Minibinder variants against an Enterococcus methyltransferase

This site on the Enterococcus methylated-DNA--protein-cysteine methyltransferase asks a binder to cover nonpolar side chains while accommodating the polar groups around them. The target's strands present threonine hydroxyls, glutamate carboxylates and aliphatic residues, and the adjoining helices and loops add a similar mixture. Shielding hydrocarbon from water is favorable, but burying a polar group without a partner is costly.

Target sequence: MKRLYTTTATIGEEEYIFAATDKGLAYFDLVANNEDLAKFFKGYDVFVDDQKVAMYVQPLKDYFTQTGTTFSFPVDLIGTDFQKQVWQELHKIPYGTTITYSALAEKIGRPTAVRAVANAVGRNPLLIVVPCHRVLGKDGSLTGFRGGLLLKRRLLAIEGHTYS

Starting design, an 83-residue minibinder: HHPSREEQERNLPRFKRIMVKHLGPLEKNFEDNPEGLAEYRRLMKKYMGKLDEALERGELSEEKGQQIFKRALAAILRVLIHQ

Computed backbone of the complex, before any changes:
């Protein structure tokens, strides 16, 4: 059975879960996203191990306090080849910028697959680290987000965007 | 070191609310599994009790409350994953 080492942290008024393999951080999201959490963890043995996961916690806290903008720790992207292709392209979107779902589909060479791309964006297991919040709808609308639109709006505001 | 009485009296209801807010919604994942639902409820009761025990021992610091929460979440996830 594959292993996930976990911890949680309070950031603001929310609880977040971190999960890592021996290769790197594999999952970061709100504990409240319990359906996504359950789906991701299926097939793993789960262990609480604050020390194994500690290296990931402070950089993500620093992001929320605007004292860190990039992450240097290793990640373990777990998903289908198509999902990883989408997430790898997401990872290239710079802090403080945004693109559309259509532009993302074009960048990965799949301009007719915008719905499939959007689905993969929504399945991103690494909130913030893989910056799915930087992808907007065609009209600049927030459209959807696994952490809810309030969180997406907050992450964009941290990065210097204002939506009113 | 040991938390003050004031800190502990704030932490007890605070961590109970955190457990309800974040672990309570997991109950719906056991709707079609009576054995899993029973185990989920047993674990919730167990870990709520651990908060009470920590208070009684004068140990209910922020760190202790967070550790009890992490353990509760992991235990419930193990049941959910294996149903």
């Amino acid at each position: 059975m594959k292993r996930l080492y976990t911890t949680t942290a309070t950031i603001g008024e929310e609880e977040y879960i971190f999960a890592a393999t021996d290769k790197g951080l594999a999952y970061f999201d709100l504990v409240a996203n319990n359906e996504d959490l359950a789906k991701f963890f299926k097939g793993y043995d789960v262990f609480v191990d604050d020390q194994k996961v500690a290296m990931y916690v402070q950089p993500l806290k620093d992001y929320f306090t605007q004292t860190g903008t990039t992450f240097s720790f290793p990640v373990d992207l777990i998903g289908t080849d198509f999902q990883k292709q989408v997430w790898q392209e997401l990872h290239k979107i710079p802090y403080g910028t945004t693109i559309t779902y259509s532009a993302l589909a074009e960048k990965i060479g799949r301009p007719t697959a915008v719905r499939a791309v959007a689905n993969a964006v929504g399945r991103n297991p690494l909130l913030i680290v893989v910056p799915c919040h930087r992808v907007l709808g065609k009209d600049g609308s927030l459209t959807g987000f696994r952490g809810g639109l309030l969180l997406k709006r907050r992450l964009l505001a941290i990065e210097g965007h204002t939506y009113s | 070191h040991h938390p003050s009485r004031e800190e502990q009296e704030r932490n007890l209801p605070r961590f109970k609310r955190i457990m309800v807010k974040h672990l309570g919604p997991l109950e719906k994942n056991f709707e079609d599994n009576p054995e899993g639902l029973a185990e989920y409820r047993r674990l919730m009761k167990k870990y709520m009790g651990k908060l009470d025990e920590a208070l009684e021992r004068g140990e209910l610091s922020e760190e202790k409350g967070q550790q009890i929460f992490k353990r509760a979440l992991a235990a419930i996830l193990r049941v959910l994953i294996h149903q």

The binder meets the target through helices 1 and 3. All effects on binding described here, like the structures themselves, come from computational prediction and are not laboratory measurements. Each mutant is made from the running best and compared with it, beginning with the starting design.

1. Leu77Tyr makes predicted affinity far lower. On binder helix 3, Leu77 rests against target Leu37 and Phe41, whereas the mutant cannot be placed reliably. A bulkier ring ending in a hydroxyl may fit this nonpolar patch poorly, and leucine stays.

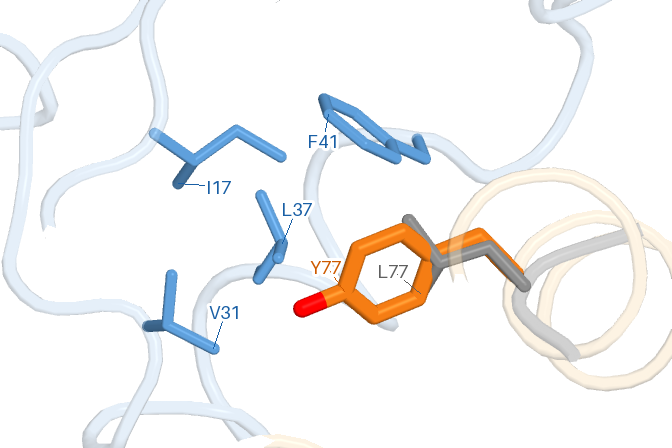
Binder Leu77Tyr, with the old side chain in gray, the new one in orange, and target Ile17, Val31, Leu37 and Phe41 in blue. In every panel, a dashed line is a polar contact in that particular model; the text follows the consensus of the predictions, so the two can differ.

2. With Phe69His, the modelled interface deteriorates. Phe69, also on binder helix 3, lies across target strand residues Thr8 and Glu15. The mutant's binding geometry is uncertain, but the smaller, more polar ring plausibly covers them less well. Phenylalanine is retained.

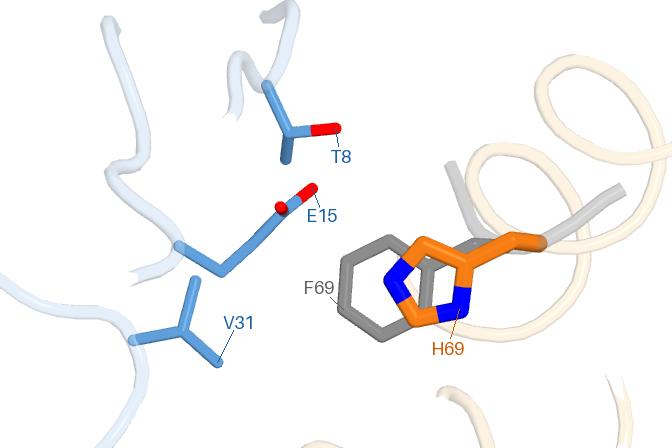
Binder Phe69His beside target Thr8, Glu15 and Val31.

3. Predicted affinity is lower for His22Val. On binder helix 1, His22 touches target Glu15 and Val31; no dependable arrangement emerges with valine. A branched, nonpolar side chain may be a poor neighbor for the carboxylate, and the substitution is dropped.

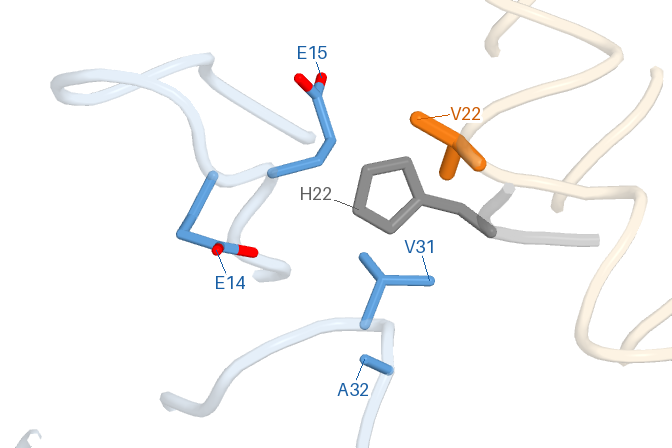
Binder His22Val with target Glu14, Glu15, Val31 and Ala32.

4. Lys21Tyr lowers predicted affinity. Lys21 on binder helix 1 forms a salt bridge with target Glu14, which neutral tyrosine cannot reproduce. That loss is the likely cause, although the mutant's contacts are unresolved. Lysine stays.

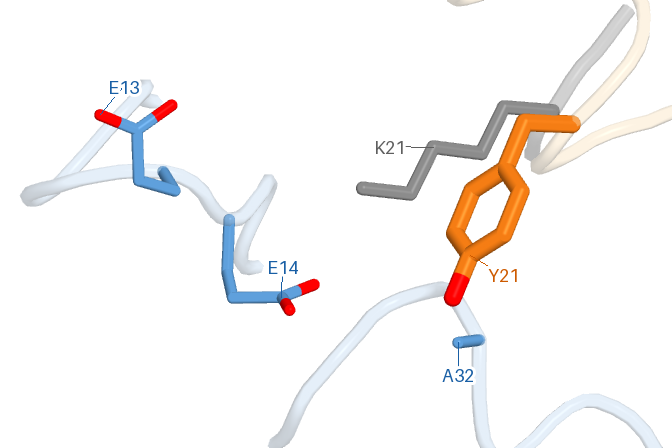
Binder Lys21Tyr near target Glu13, Glu14 and Ala32.

5. For Phe69Gln, the modelled interface deteriorates. A flexible amide replaces the binder ring covering target Thr8 and Glu15, and the complex has no well-defined geometry. As with histidine, added polarity seems a poor exchange for phenylalanine's broad nonpolar face.

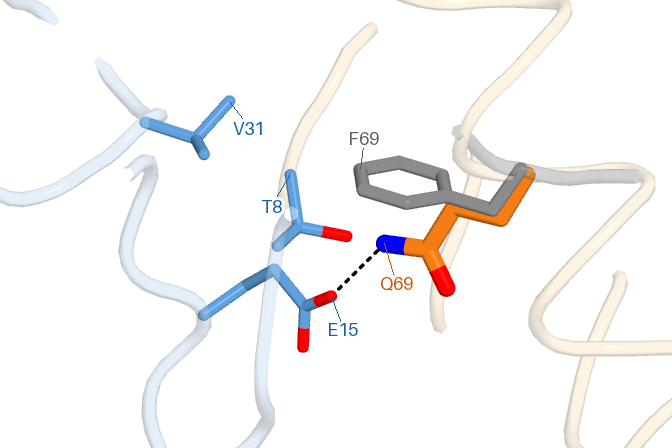
Binder Phe69Gln alongside target Thr8, Glu15 and Val31.

6. His22Met gives a far lower predicted affinity. Whether methionine keeps histidine's contacts with target Glu15 and Val31 is unknown, since the mutant's placement is doubtful. Methionine is unbranched and favors helices, so lost polarity is a more plausible link to the valine result than branching.

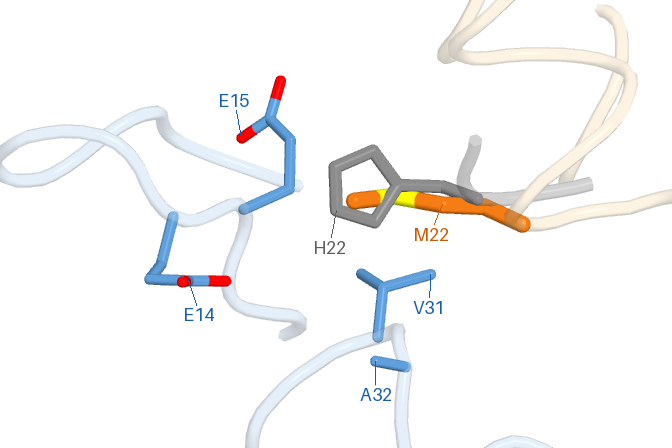
Binder His22Met among target Glu14, Glu15, Val31 and Ala32.

7. The modelled interface deteriorates sharply with Phe69Ala. A methyl group can supply little of the binder ring's packing against target Thr8 and Glu15, and no trustworthy complex is obtained. The penalty exceeds those of histidine and glutamine, suggesting that bulk matters here. The starting design remains the running best.

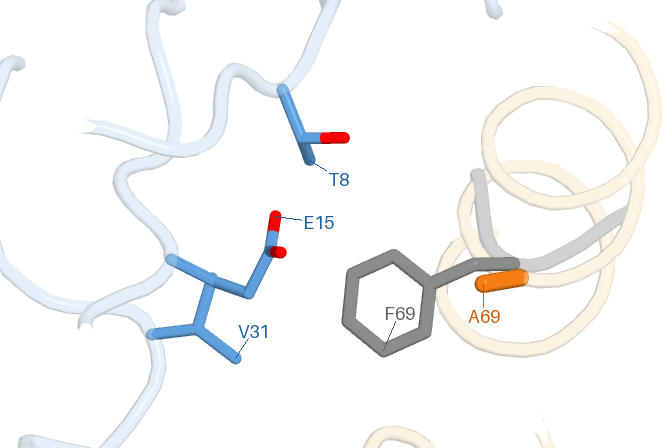
Binder Phe69Ala, overlaid on the starting design's pose, with target Thr8, Glu15 and Val31.

8. Lys70Leu has lower predicted affinity. From binder helix 3, Lys70 hydrogen-bonds to target Thr7, lies along Thr8 and Val48, and forms a salt bridge with Asp50. Leucine's contacts cannot be assigned, but its lack of a charged tip probably accounts for the decline. Lysine is kept.

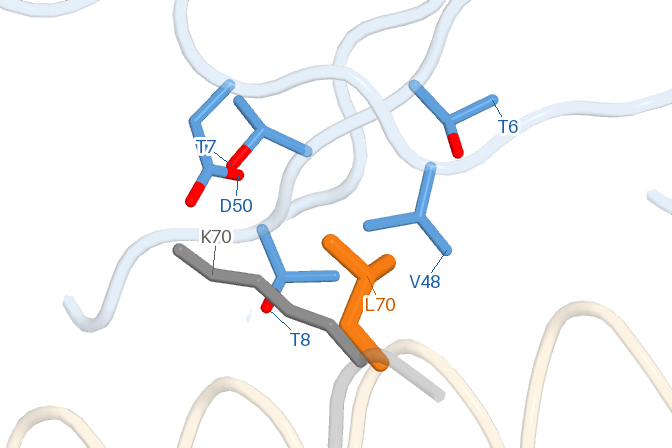
Binder Lys70Leu with target Thr6, Thr7, Thr8, Val48 and Asp50.

9. Ile18Arg leaves predicted affinity essentially unchanged. Ile18 on binder helix 1 leans on target Glu15, while arginine forms a salt bridge with it and a hydrogen bond to target Thr10. Binder Gln66 also gains a hydrogen bond to target Thr8. The cost of desolvating and ordering arginine may cancel these gains, and isoleucine stays.

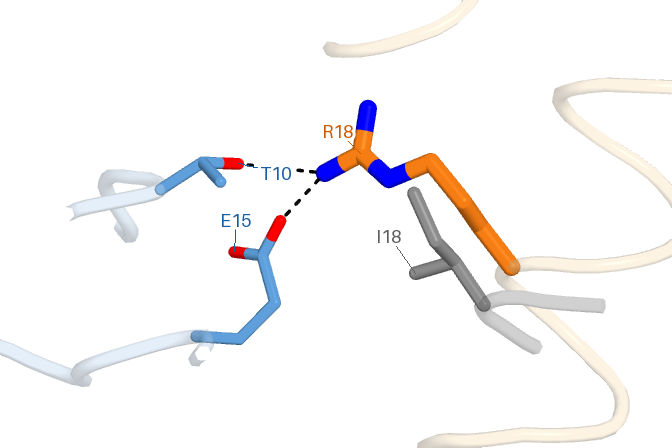
Binder Ile18Arg next to target Thr10 and Glu15.

10. With Lys70Phe, predicted affinity is far lower. Like leucine, phenylalanine cannot replace lysine's bonds to target Thr7 and Asp50. Its rigid ring might also crowd target Thr8 and Val48, though the modelled complex is too uncertain to show this. The substitution is discarded.

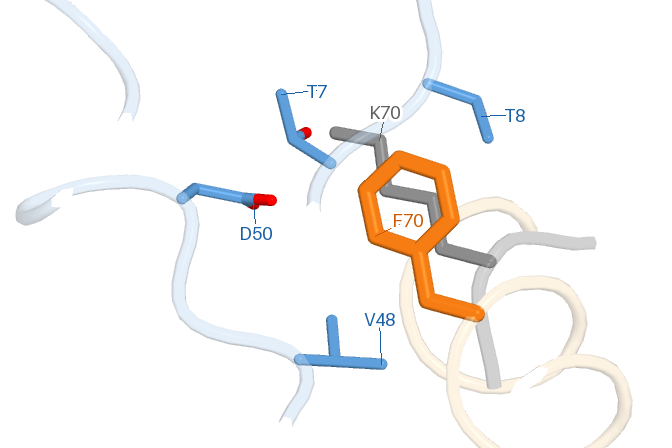
Binder Lys70Phe beside target Thr7, Thr8, Val48 and Asp50.

11. Arg78Val causes the modelled interface to deteriorate. Arg78 on binder helix 3 hydrogen-bonds to the backbone of target Val46, which a valine side chain cannot do. With the mutant's position unsettled, this explanation is tentative. The running best is still the starting design.

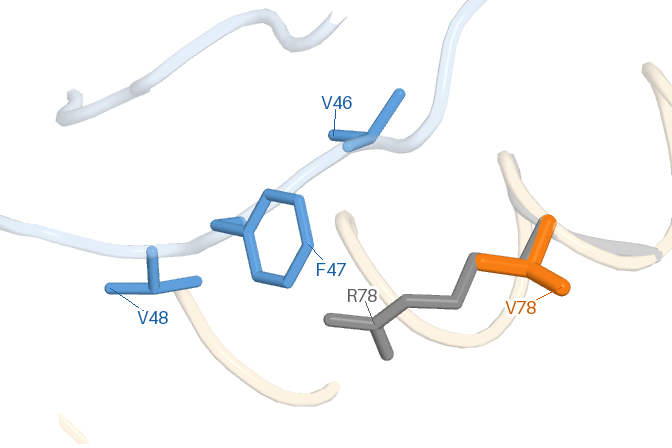
Binder Arg78Val near target Val46, Phe47 and Val48.

12. Predicted affinity is far higher with His22Asn, which becomes the running best. Asparagine touches target Glu15 and Val31, just as histidine does. Elsewhere, binder Phe69 now reaches target Val31 and binder Leu73 reaches target Ile17, while binder Asn29 loses its hydrogen bond to target Asn34. The local contacts do not explain so large a gain. A compact polar residue may let helix 3 seat better, a reading consistent with the valine and methionine results.

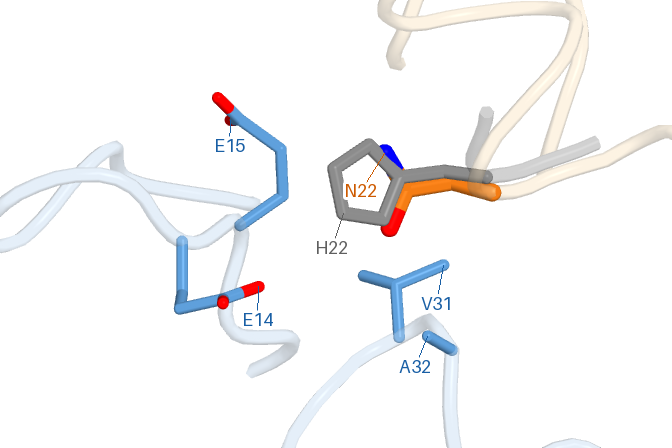
Binder His22Asn with target Glu14, Glu15, Val31 and Ala32.

13. Leu26Tyr improves the modelled interface and is carried forward with His22Asn. On binder helix 1, tyrosine keeps leucine's contact with target Asn34 and adds a hydrogen bond to the backbone of target Val31. Binder Pro25 now touches target Asn34 and hydrogen-bonds to it through its own backbone, and binder Asn29 regains its bond to the same residue. Together these probably secure helix 1 against the target loop.

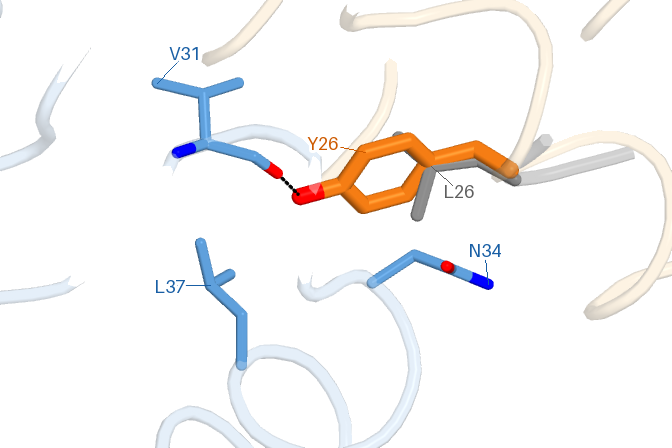
Binder Leu26Tyr alongside target Val31, Asn34 and Leu37.

14. For Ile81Leu, predicted affinity is higher, and the substitution joins the running best. Near the end of binder helix 3, Ile81 contacts target Phe41 and Lys42. Leucine instead sits against target Ala38 and Phe41, with a backbone-to-backbone hydrogen bond to target Gly43. Binder Tyr26 gains packing against target Val31 and Leu37, binder Leu77 trades target Leu37 and Phe41 for Val46, and binder Pro25 loses its packing against target Asn34. Moving the side-chain branch outward may let the helix end settle more favorably.

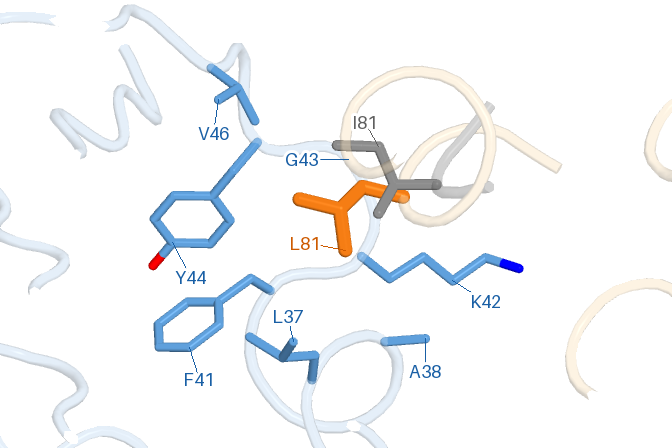
Binder Ile81Leu with target Leu37, Ala38, Phe41, Lys42, Gly43, Tyr44 and Val46.

15. With Leu80Trp, the modelled interface deteriorates. On binder helix 3, tryptophan preserves leucine's contact with target Ala38 and adds a hydrogen bond to that residue's backbone. Binder Leu77 and Leu81 pick up target Leu37 and Lys42, respectively, but binder Tyr26 loses target Leu37. These changes offer no clear explanation for the decline. Leucine stays.

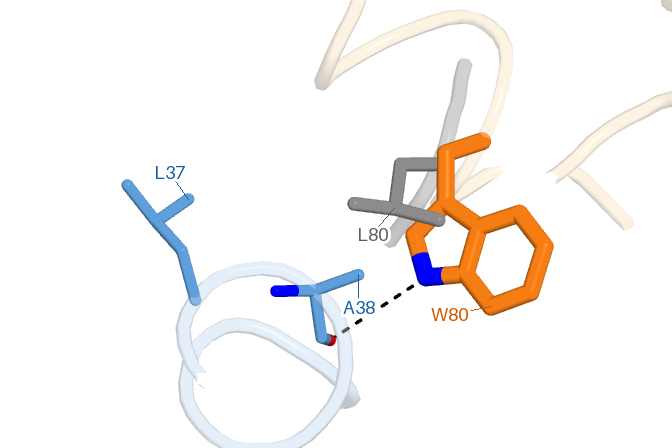
Binder Leu80Trp beside target Leu37 and Ala38.

The best design overall is His22Asn + Leu26Tyr + Ile81Leu, with a confidently modelled interface and far higher predicted affinity than the starting design.

Final sequence: HHPSREEQERNLPRFKRIMVKNLGPYEKNFEDNPEGLAEYRRLMKKYMGKLDEALERGELSEEKGQQIFKRALAAILRVLLHQ

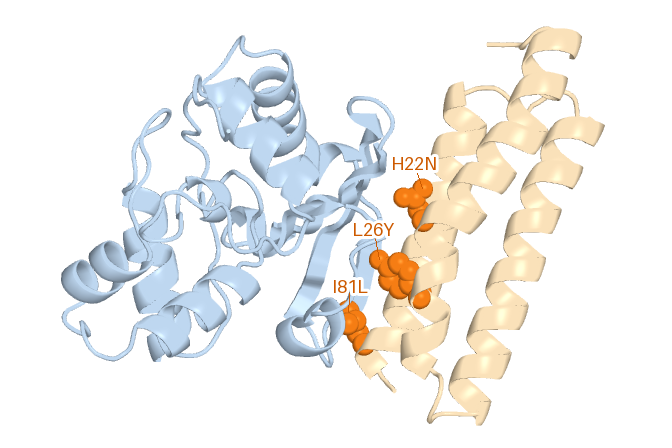
The whole final complex, with the target in pale blue, the binder in pale orange, and the side chains from His22Asn + Leu26Tyr + Ile81Leu as orange spheres.

On binder helix 1, the predictions favor a compact polar residue at position 22, with asparagine beside target Glu15 and Val31. They favor tyrosine at 26, which both packs against the target loop and bonds to its backbone, and a positive charge at 21 opposite target Glu14. Position 18 accepts isoleucine or arginine about equally.

On binder helix 3, they favor a broad nonpolar ring at 69 over target Thr8, Glu15 and Val31, lysine at 70 for target Thr7 and Asp50, and arginine at 78 for the backbone of target Val46. Binder leucines at 73, 77, 80 and 81 cover target Ile17, Val31, Val46, Ala38 and Phe41, although position 73 is never varied.

The same predictions argue against valine or methionine at binder position 22, smaller or more polar residues at 69, tyrosine at 77, tryptophan at 80, and hydrophobic or aromatic replacements for the charged residues at 21, 70 and 78. An extra hydrogen bond or salt bridge does not by itself raise predicted affinity; the side chain that carries it apparently has to suit its surroundings too.